# Side-chain changes at the interface of a minibinder and haemolysin XhlA

The target was haemolysin XhlA from Janthinobacterium.

Target sequence: MNEAYATDRLDKQQSANNAVRMDARLTKLETDREHDRQWFKTLEQRLGEGLDKVRTALRDESQLLRADLTQFRGDLRGDCHALRTELGDIRKHMHTHFLWFMGIQATTTFALLGLGAKALHMY

Starting minibinder: SDSDKVKAEYARKVVEVLDKAEAESEEGKEVGQYVKQQLREGRSLSFVIILGIYFIERKLGNEELGQELFNILLDFIKNLARARARDREAQ

Computed backbone of the complex, before any changes:
């Protein structure tokens, strides 16, 4: 087997390995997104239960104190939603950088393969 | 004001938990510094605590410190509500 043939085989193997790694990373990003969604849903439930215990501990307090607790519950829910949004933006930037890097790699590989195919057969 | 004193007290408690997370690992150091930076940038203490719970409990897997932050959040809200009531009474 000559050296040019062996080098071509290694390049194709590297392209396939890159594609597998890209697919695994995209699947991991979607899995993290779903796990975060469930985790925040659980956190919001934990916060609600905790604030109900705080309300019980503050029983017989003024109406203003109870109104404050209602406001704080809304504020904490909003903080959870804001954090989820910021994490979603981080994932989009990571996904975009990953696709940009892998897109450059795949485009370079396909350009080399496409030039060979066009020189041989494509028109 | 009593509200400002409660915020300062609980910010110190949060920093103490972050210090514990920083001592446990290099990943904990990065998390603790990031969360502390959010506090320095003026994010609300409740947001900073929730951010800390997410990274410490969800991402680092440290349930003990995550629960400690969660308990700090509930205690903070309880005492903040009481302090605001005292501030209103003082006016």
């Amino acid at each position: 087997m000559n050296e040019a043939y062996a080098t071509d085989r290694l390049d194709k193997q590297q392209s396939a390995n890159n594609a597998v790694r890209m697919d695994a990373r995209l699947t991991k990003l979607e899995t993290d997104r779903e796990h975060d969604r469930q985790w925040f849903k659980t956190l919001e439930q934990r916060l609600g239960e905790g604030l109900d215990k705080v309300r019980t501990a503050l029983r017989d307090e003024s109406q203003l104190l109870r109104a404050d607790l209602t406001q704080f519950r809304g504020d904490l829910r909003g903080d959870c939603h804001a954090l989820r949004t910021e994490l979603g933006d981080i994932r989009k930037h990571m996904h975009t950088h990953f696709l940009w890097f892998m897109g450059i790699q795949a485009t370079t590989t396909f350009a080399l393969l496409g030039l060979g195919a066009k020189a041989l057969h494509m028109y | 004001s009593d509200s400002d004193k409660v915020k300062a007290e609980y910010a110190r408690k949060v920093v103490e938990v972050l210090d514990k997370a920083e001592a446990e690992s290099e990943e904990g150091k990065e998390v603790g510094q990031y969360v502390k930076q959010q506090l320095r940038e003026g994010r609300s203490l409740s947001f900073v605590i929730i951010l800390g719970i997410y990274f410490i409990e969800r991402k680092l897997g440290n349930e003990e410190l995550g629960q400690e932050l969660f308990n700090i959040l509930l205690d903070f809200i309880k005492n903040l509500a009481r302090a605001r009531a005292r501030d209103r009474e003082a006016q």

All structures and binding outcomes described here were predicted by computation rather than measured.

## Helices 3 and 4 near target R46 and D68

The first variant combined E57K and A81V. Binder E57, in helix 3, had formed a salt bridge with target R46, while A81, in helix 4, had only grazed target L65, D68, L69 and F72. The prediction was that, should both changes be made, recognition of the target would deteriorate, so the starting design remained the incumbent, the base for further changes until bettered. V81 settled against those neighbours, but K57 put a positive charge beside target R46, and binder R84 lost its bridge to target D68. The electrostatic cost probably outweighed the added packing.

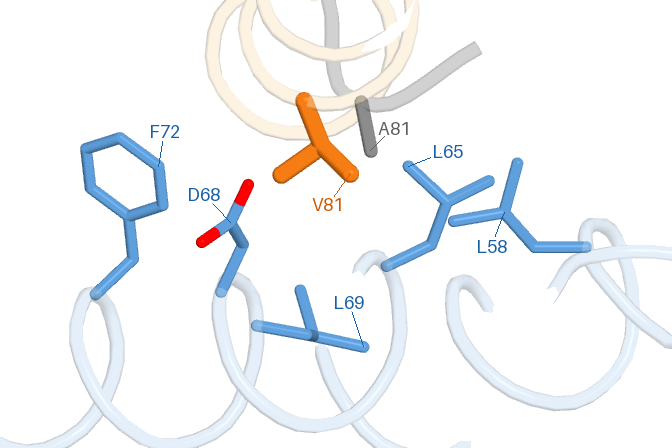
A81V, with the old side chain in gray, the new one in orange and target L65, D68, L69 and F72 in blue. Throughout, dashed lines are the polar contacts of just the one model drawn; the discussion ignores those that don't recur across predictions.

Next came Y54I, E57D and L74V. Binder Y54 had hydrogen-bonded to target D36 amid W39, F40, L83 and L87, E57 had paired with target R46, and L74 had rested on target G50 and L51. With these changes, the binder was predicted to hold the target far less firmly. No reliable bound arrangement emerged, perhaps because the shortened side chains could not reach their partners.

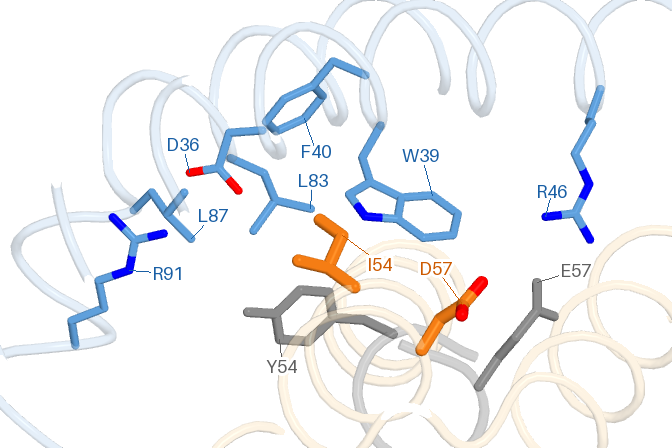
Y54I and E57D beside target D36, W39, F40, R46, L83 and L87.

I77V, R84N and A85Q all lay in helix 4. Binder I77 had contacted target L51 and F72, R84 had bridged to target D68 and lain against F72, and A85 had lacked a steady partner. This variant was modelled as associating more readily than the incumbent, and replaced it. V77 kept the isoleucine's contacts, Q85 hydrogen-bonded to target S62, and binder I50 reached target L76. Together these may have compensated for N84, which scarcely met the arginine's former partners.

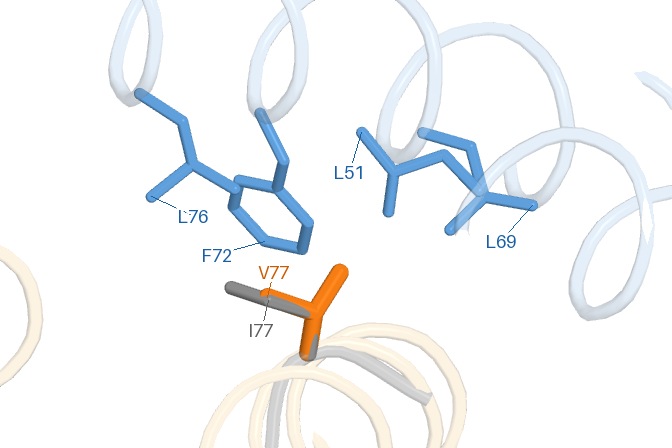
I77V among target L51, L69, F72 and L76.

## The nonpolar face of helix 4

The fourth variant carried F70N, L80K and A81V. Binder F70 had sat against target L43, R46 and L47, L80 against target F72, and A81 loosely beside target L65, D68, L69 and F72. Much weaker binding was computed for this combination. N70 hydrogen-bonded to target R46 but left the leucines, and binder Q67 and Q85 lost their hydrogen bonds. Since K80 and V81 both lay against target F72, removal of the aromatic ring was a plausible cause, though it was not tested alone.

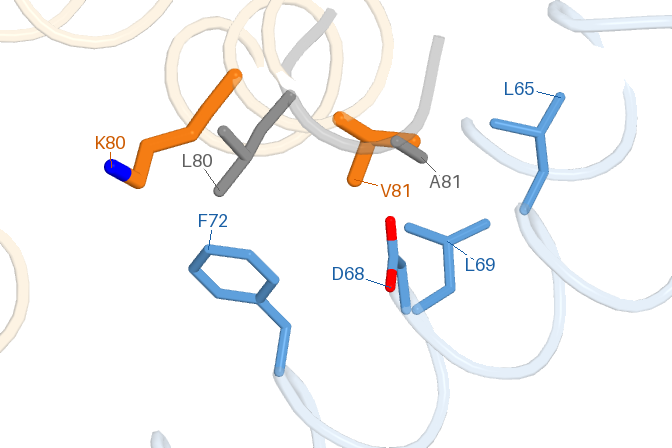
A81V and L80K near target L65, D68, L69 and F72.

F70K and L73V replaced the same ring and the binder leucine that had touched target L76. Should this pair be introduced, recognition was expected to deteriorate. K70 still met target L43 and L47, and V73 contacted target L47, but binder E57 and Q67 both lost their polar links to target R46. Lysine's aliphatic stem could apparently mimic part of the ring, while its charge may have disturbed the arginine.

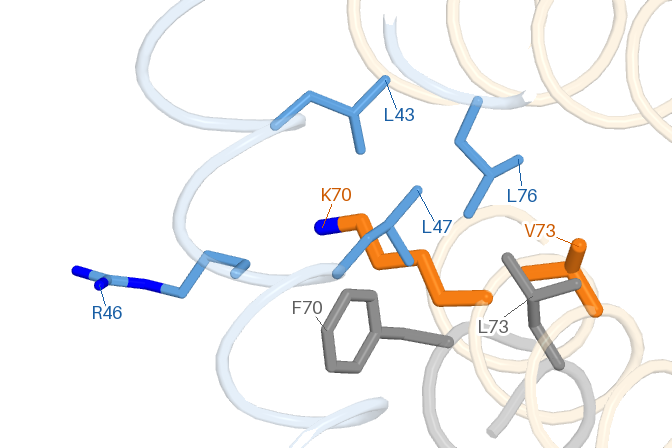
F70K and L73V with target L43, R46, L47 and L76.

## Contacts around target D68, D79 and R46

E57L, L80S and R88Y altered, respectively, the binder's bridge to target R46, a contact with target F72, and an arginine that had touched target L64 and paired with D68. With these changes, the modelled binder held the target far less firmly. Its position could not be established, so any explanation was tentative, but both charged partners had been replaced by neutral residues and a hydrophobic side chain by a small polar one.

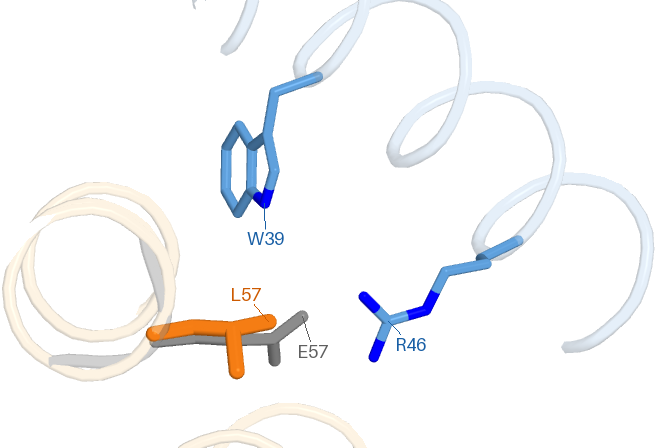
E57L near target W39 and R46, with the variant superimposed on the earlier design's pose.

F47Q, L73W and R88Q followed. Binder F47 had lain across target D79, A82 and L83, with a backbone hydrogen bond to D79; L73 had met target L76, and R88 target L64 and D68. The variant was predicted to associate far less readily than the incumbent. Again no dependable complex was obtained. Loss of the ring, crowding by tryptophan and loss of the arginine's charge could each have contributed.

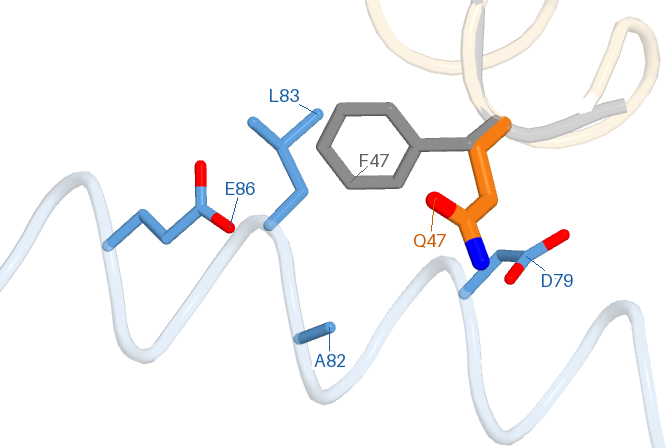
F47Q near target D79, A82, L83 and E86, with the variant superimposed on the earlier design's pose.

The eighth variant joined S44G, V77I and A81D. Binder S44, in a loop, had brushed target D79, V77 had contacted target L51 and F72, and A81 had lightly met the patch around target D68. The computation gave much weaker binding. G44 had no steady partner, I77 retained only target L51, and D81 touched target L65 while placing its negative charge near D68. Repulsion within a largely nonpolar patch was a likely factor, although binder F47 and I50 also lost contacts.

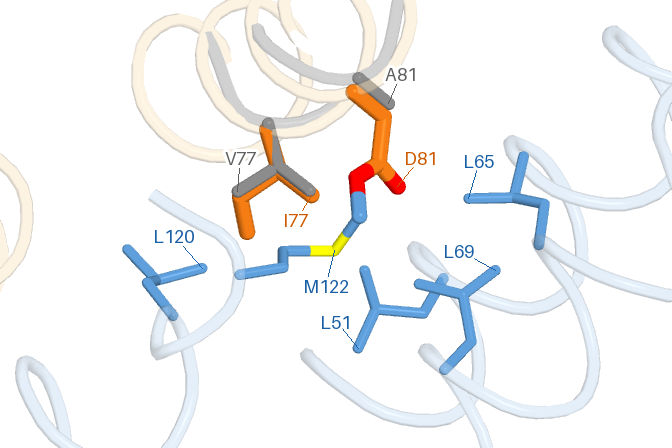
V77I and A81D with target L51, L65 and L69, the old binder overlaid on the new pose.

F70I, R82K and R88K came next. Besides the ring facing target L43, R46 and L47, they replaced binder R82, which had touched target L58 and bridged to E61, and R88, the partner of target L64 and D68. Were these changes made, the prediction ran, recognition would deteriorate. I70 reached only target L43, K82 made only glancing contact, and K88 kept the salt bridge without target L64. Each replacement seemed to cover less of the target.

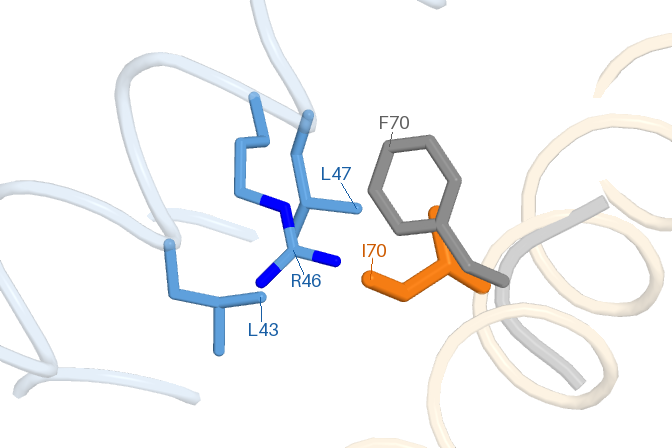
F70I beside target L43, R46 and L47.

R82K was then paired with N84R. Binder R82 had engaged target L58 and E61, whereas N84 had hardly reached target D68 and F72. With this pair, the binder was predicted to hold the target more firmly, and the variant became the incumbent. K82 kept target L58 but not the bridge, while the restored R84 again paired with target D68 and lay against F72. Arginine's long stem and charged tip probably suited those adjacent aromatic and acidic residues, suggesting that the third variant had gained despite R84N.

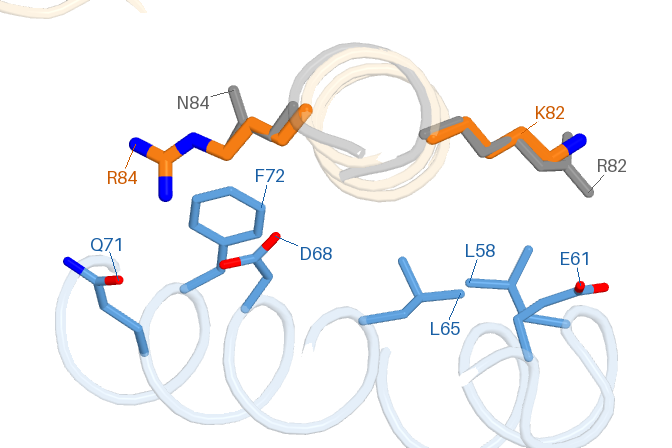
R82K and N84R with target L58, E61, D68 and F72.

## Aromatic positions 47 and 70 and their surroundings

A23K and F47Y changed a helix 1 residue with no regular target contact and the binder ring that had covered target D79, A82 and L83. This variant was expected to associate less readily than the incumbent. K23 stayed out of contact, but the binder shifted, with Y47 meeting target E86 and I90 and hydrogen-bonding to H97. Binder R43, S46 and I50 lost their links to target E86, D79 and C80, respectively. The added hydroxyl may have favored a different, poorer placement.

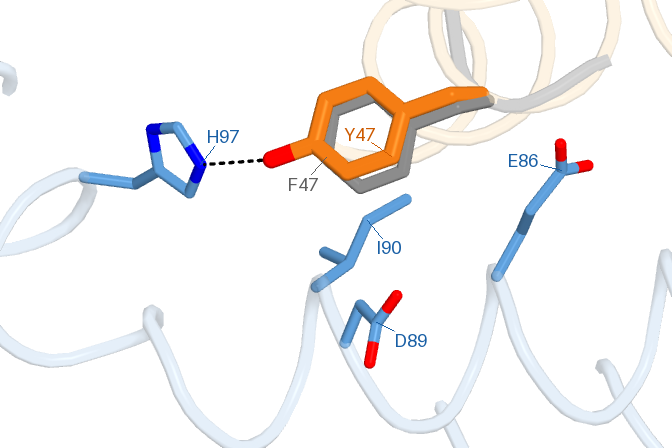
F47Y with target E86, D89, I90 and H97, the old binder overlaid on the new pose.

The twelfth variant comprised L51N, K59R and F70Y. Binder L51 had touched target L83, K59 had bridged to target D32, and F70 had covered target L43, R46 and L47. Weaker binding was computed for the set. N51 placed a polar amide against target L83, and R59 kept its bridge but approached the like charge of target R91. Y70 hydrogen-bonded to the backbone of target R46 while losing L43, and binder R58 lost its bridge to target D32. Any of these might have been costly.

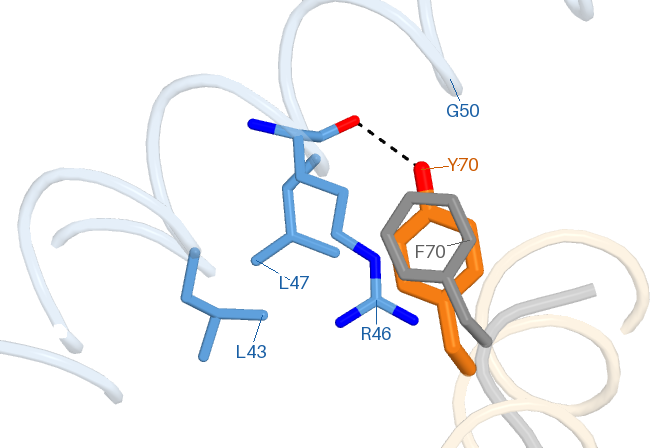
F70Y beside target L43, R46, L47 and G50.

R58W, F70Q and A81Y were made together. Binder R58 had bridged to target D32 and D36 and leaned on H35 and W39, F70 had occupied its patch around target L43, and A81 had skimmed the one around target L65. Should all three be made, predicted recognition would deteriorate sharply. In a shifted complex, W58 retained only target H35, Q70 engaged target R46 and L47, and Y81 pressed against target L65, D68 and L69. Lost salt bridges and added bulk plausibly displaced the binder.

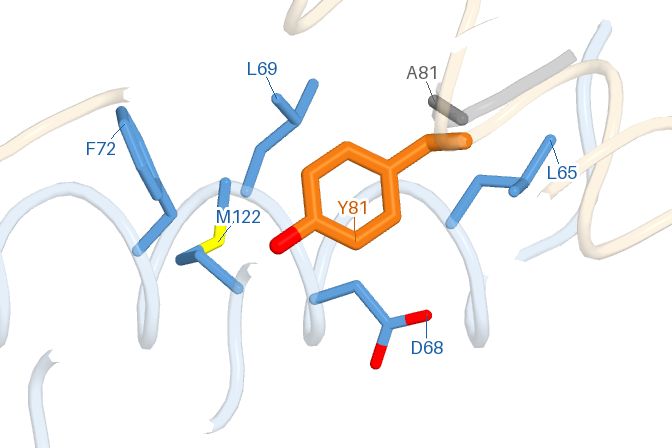
A81Y with target L65, D68, L69 and F72, the old binder overlaid on the new pose.

F47Y recurred alongside D87E. Binder F47 had rested on target D79, A82 and L83, while D87 had made no lasting contact. With these changes, the binder was computed to hold the target less firmly. E87 remained free, and the binder shifted again, bringing Y47 to target D89, I90 and H97 and breaking the same R43, S46 and I50 links. This repetition with a different companion implicated the tyrosine without strictly isolating it.

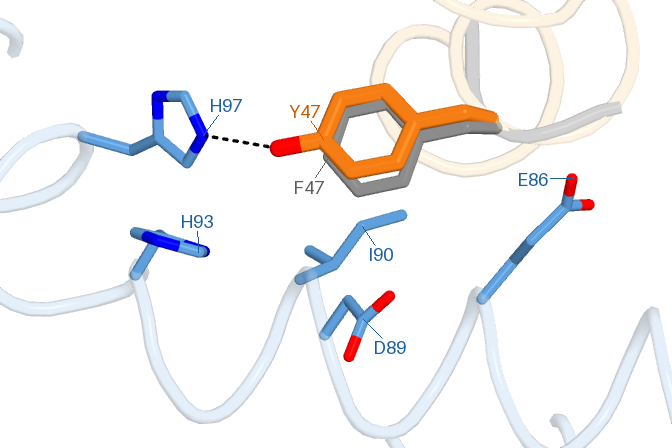
F47Y with target D89, I90, H93 and H97, the old binder overlaid on the new pose.

## Helix 2 and the adjoining interface

V35T, K59E and N62D were introduced together. Of the original binder residues, only K59 had a steady partner, through its salt bridge with target D32. The variant was predicted to associate more readily than the incumbent, and took its place. None of the new side chains held a lasting contact, but in helix 2 binder E30 gained target M94, and Y34 gained target I90 and H93. Removing positive charge near target R91 may have helped, although the contacts at the changed positions did not explain the gain.

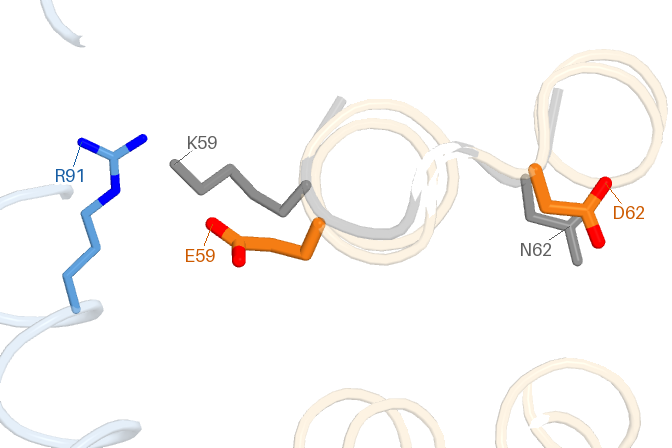
K59E and N62D with target R91, the old binder overlaid on the new pose.

E30D, I50V and R88Q each shortened a side chain. Binder E30 had touched target M94, I50 target D79 and C80, and R88 target L64 and D68. The computed result was weaker binding. D30 and V50 only skirted the target surface, and Q88 kept neither the packing nor the salt bridge, consistent with a need for reach at one or more of these positions.

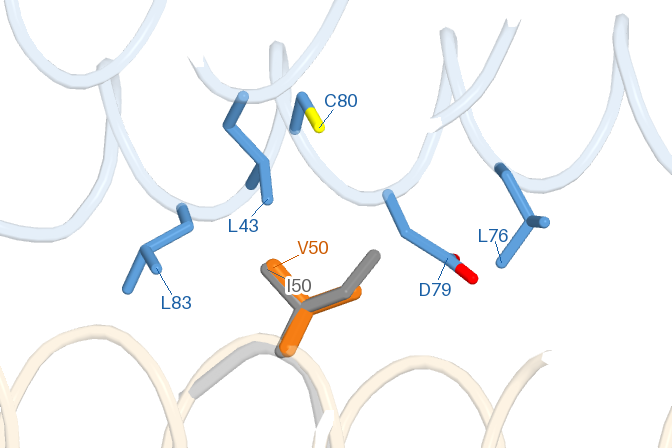
I50V among target L43, L76, D79, C80 and L83.

F70I was also combined with Q85F. Binder F70 had spanned target L43, R46 and L47, while Q85 by now only brushed target S62, L64 and L65. Should both changes be made, recognition was predicted to deteriorate greatly. F85 rested on target S62, but I70 again reached only target L43, and binder R84 lost contact with target F72. The branched isoleucine probably covered its patch poorly, and the new ring may have disturbed the neighbouring arginine.

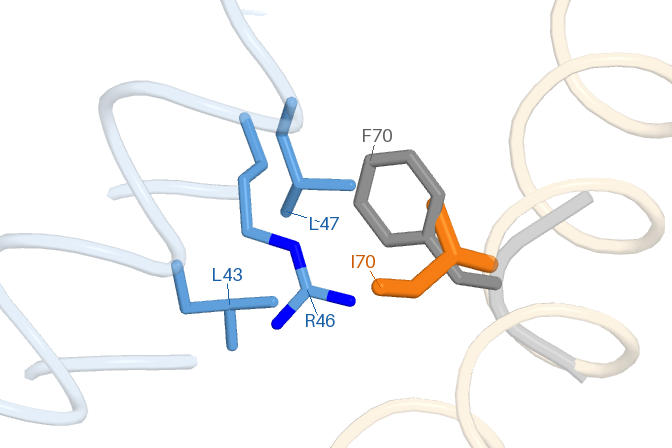
F70I with target L43, R46 and L47.

## The interface as a whole

The best design was the fifteenth variant, which differed from the start by V35T, K59E, N62D, I77V, R82K and A85Q. It was predicted to bind far better than the starting design, through a confidently modelled interface.

Final sequence: SDSDKVKAEYARKVVEVLDKAEAESEEGKEVGQYTKQQLREGRSLSFVIILGIYFIERELGDEELGQELFNILLDFVKNLAKARQRDREAQ

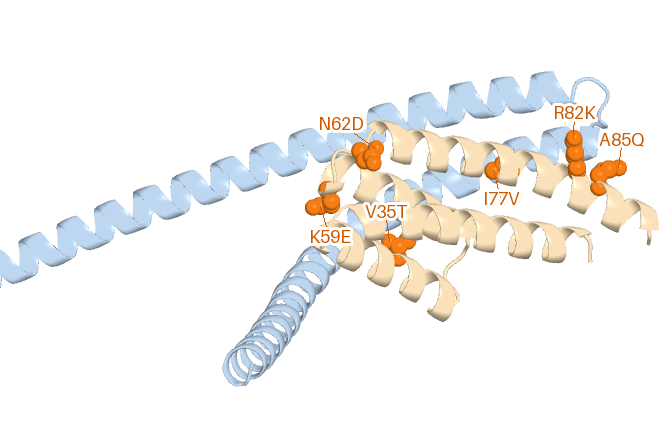
The whole final complex, with the target in pale blue, the binder in pale orange and side chains that differ from the start as orange spheres.

The predictions favored a long hydrophobic face on binder helices 3 and 4, although changes always came in groups and individual preferences remained inferences. Aromatic residues appeared to carry this face: F47 against target D79, A82 and L83, Y54 among target D36, W39, F40, L83 and L87, and F70 across target L43, R46 and L47. Aliphatic binder residues at 50, 51, 73, 74, 77 and 80 filled the intervening surface, with a small alanine at 81. Binder E30, V31 and Y34 extended it towards target I90, H93 and M94.

Around this face, the predictions favored long, complementary charged side chains: binder R43 for target E86, E57 for target R46, R58 for target D36, and R84 and R88 for target D68. The salt bridges from binder positions 59 and 82 were dispensable. The predictions weighed against replacing binder F47 or F70, even with tyrosine, against enlarging or charging binder position 81, against placing like charges beside target R46 or D68, and generally against shortening several contacting side chains at once.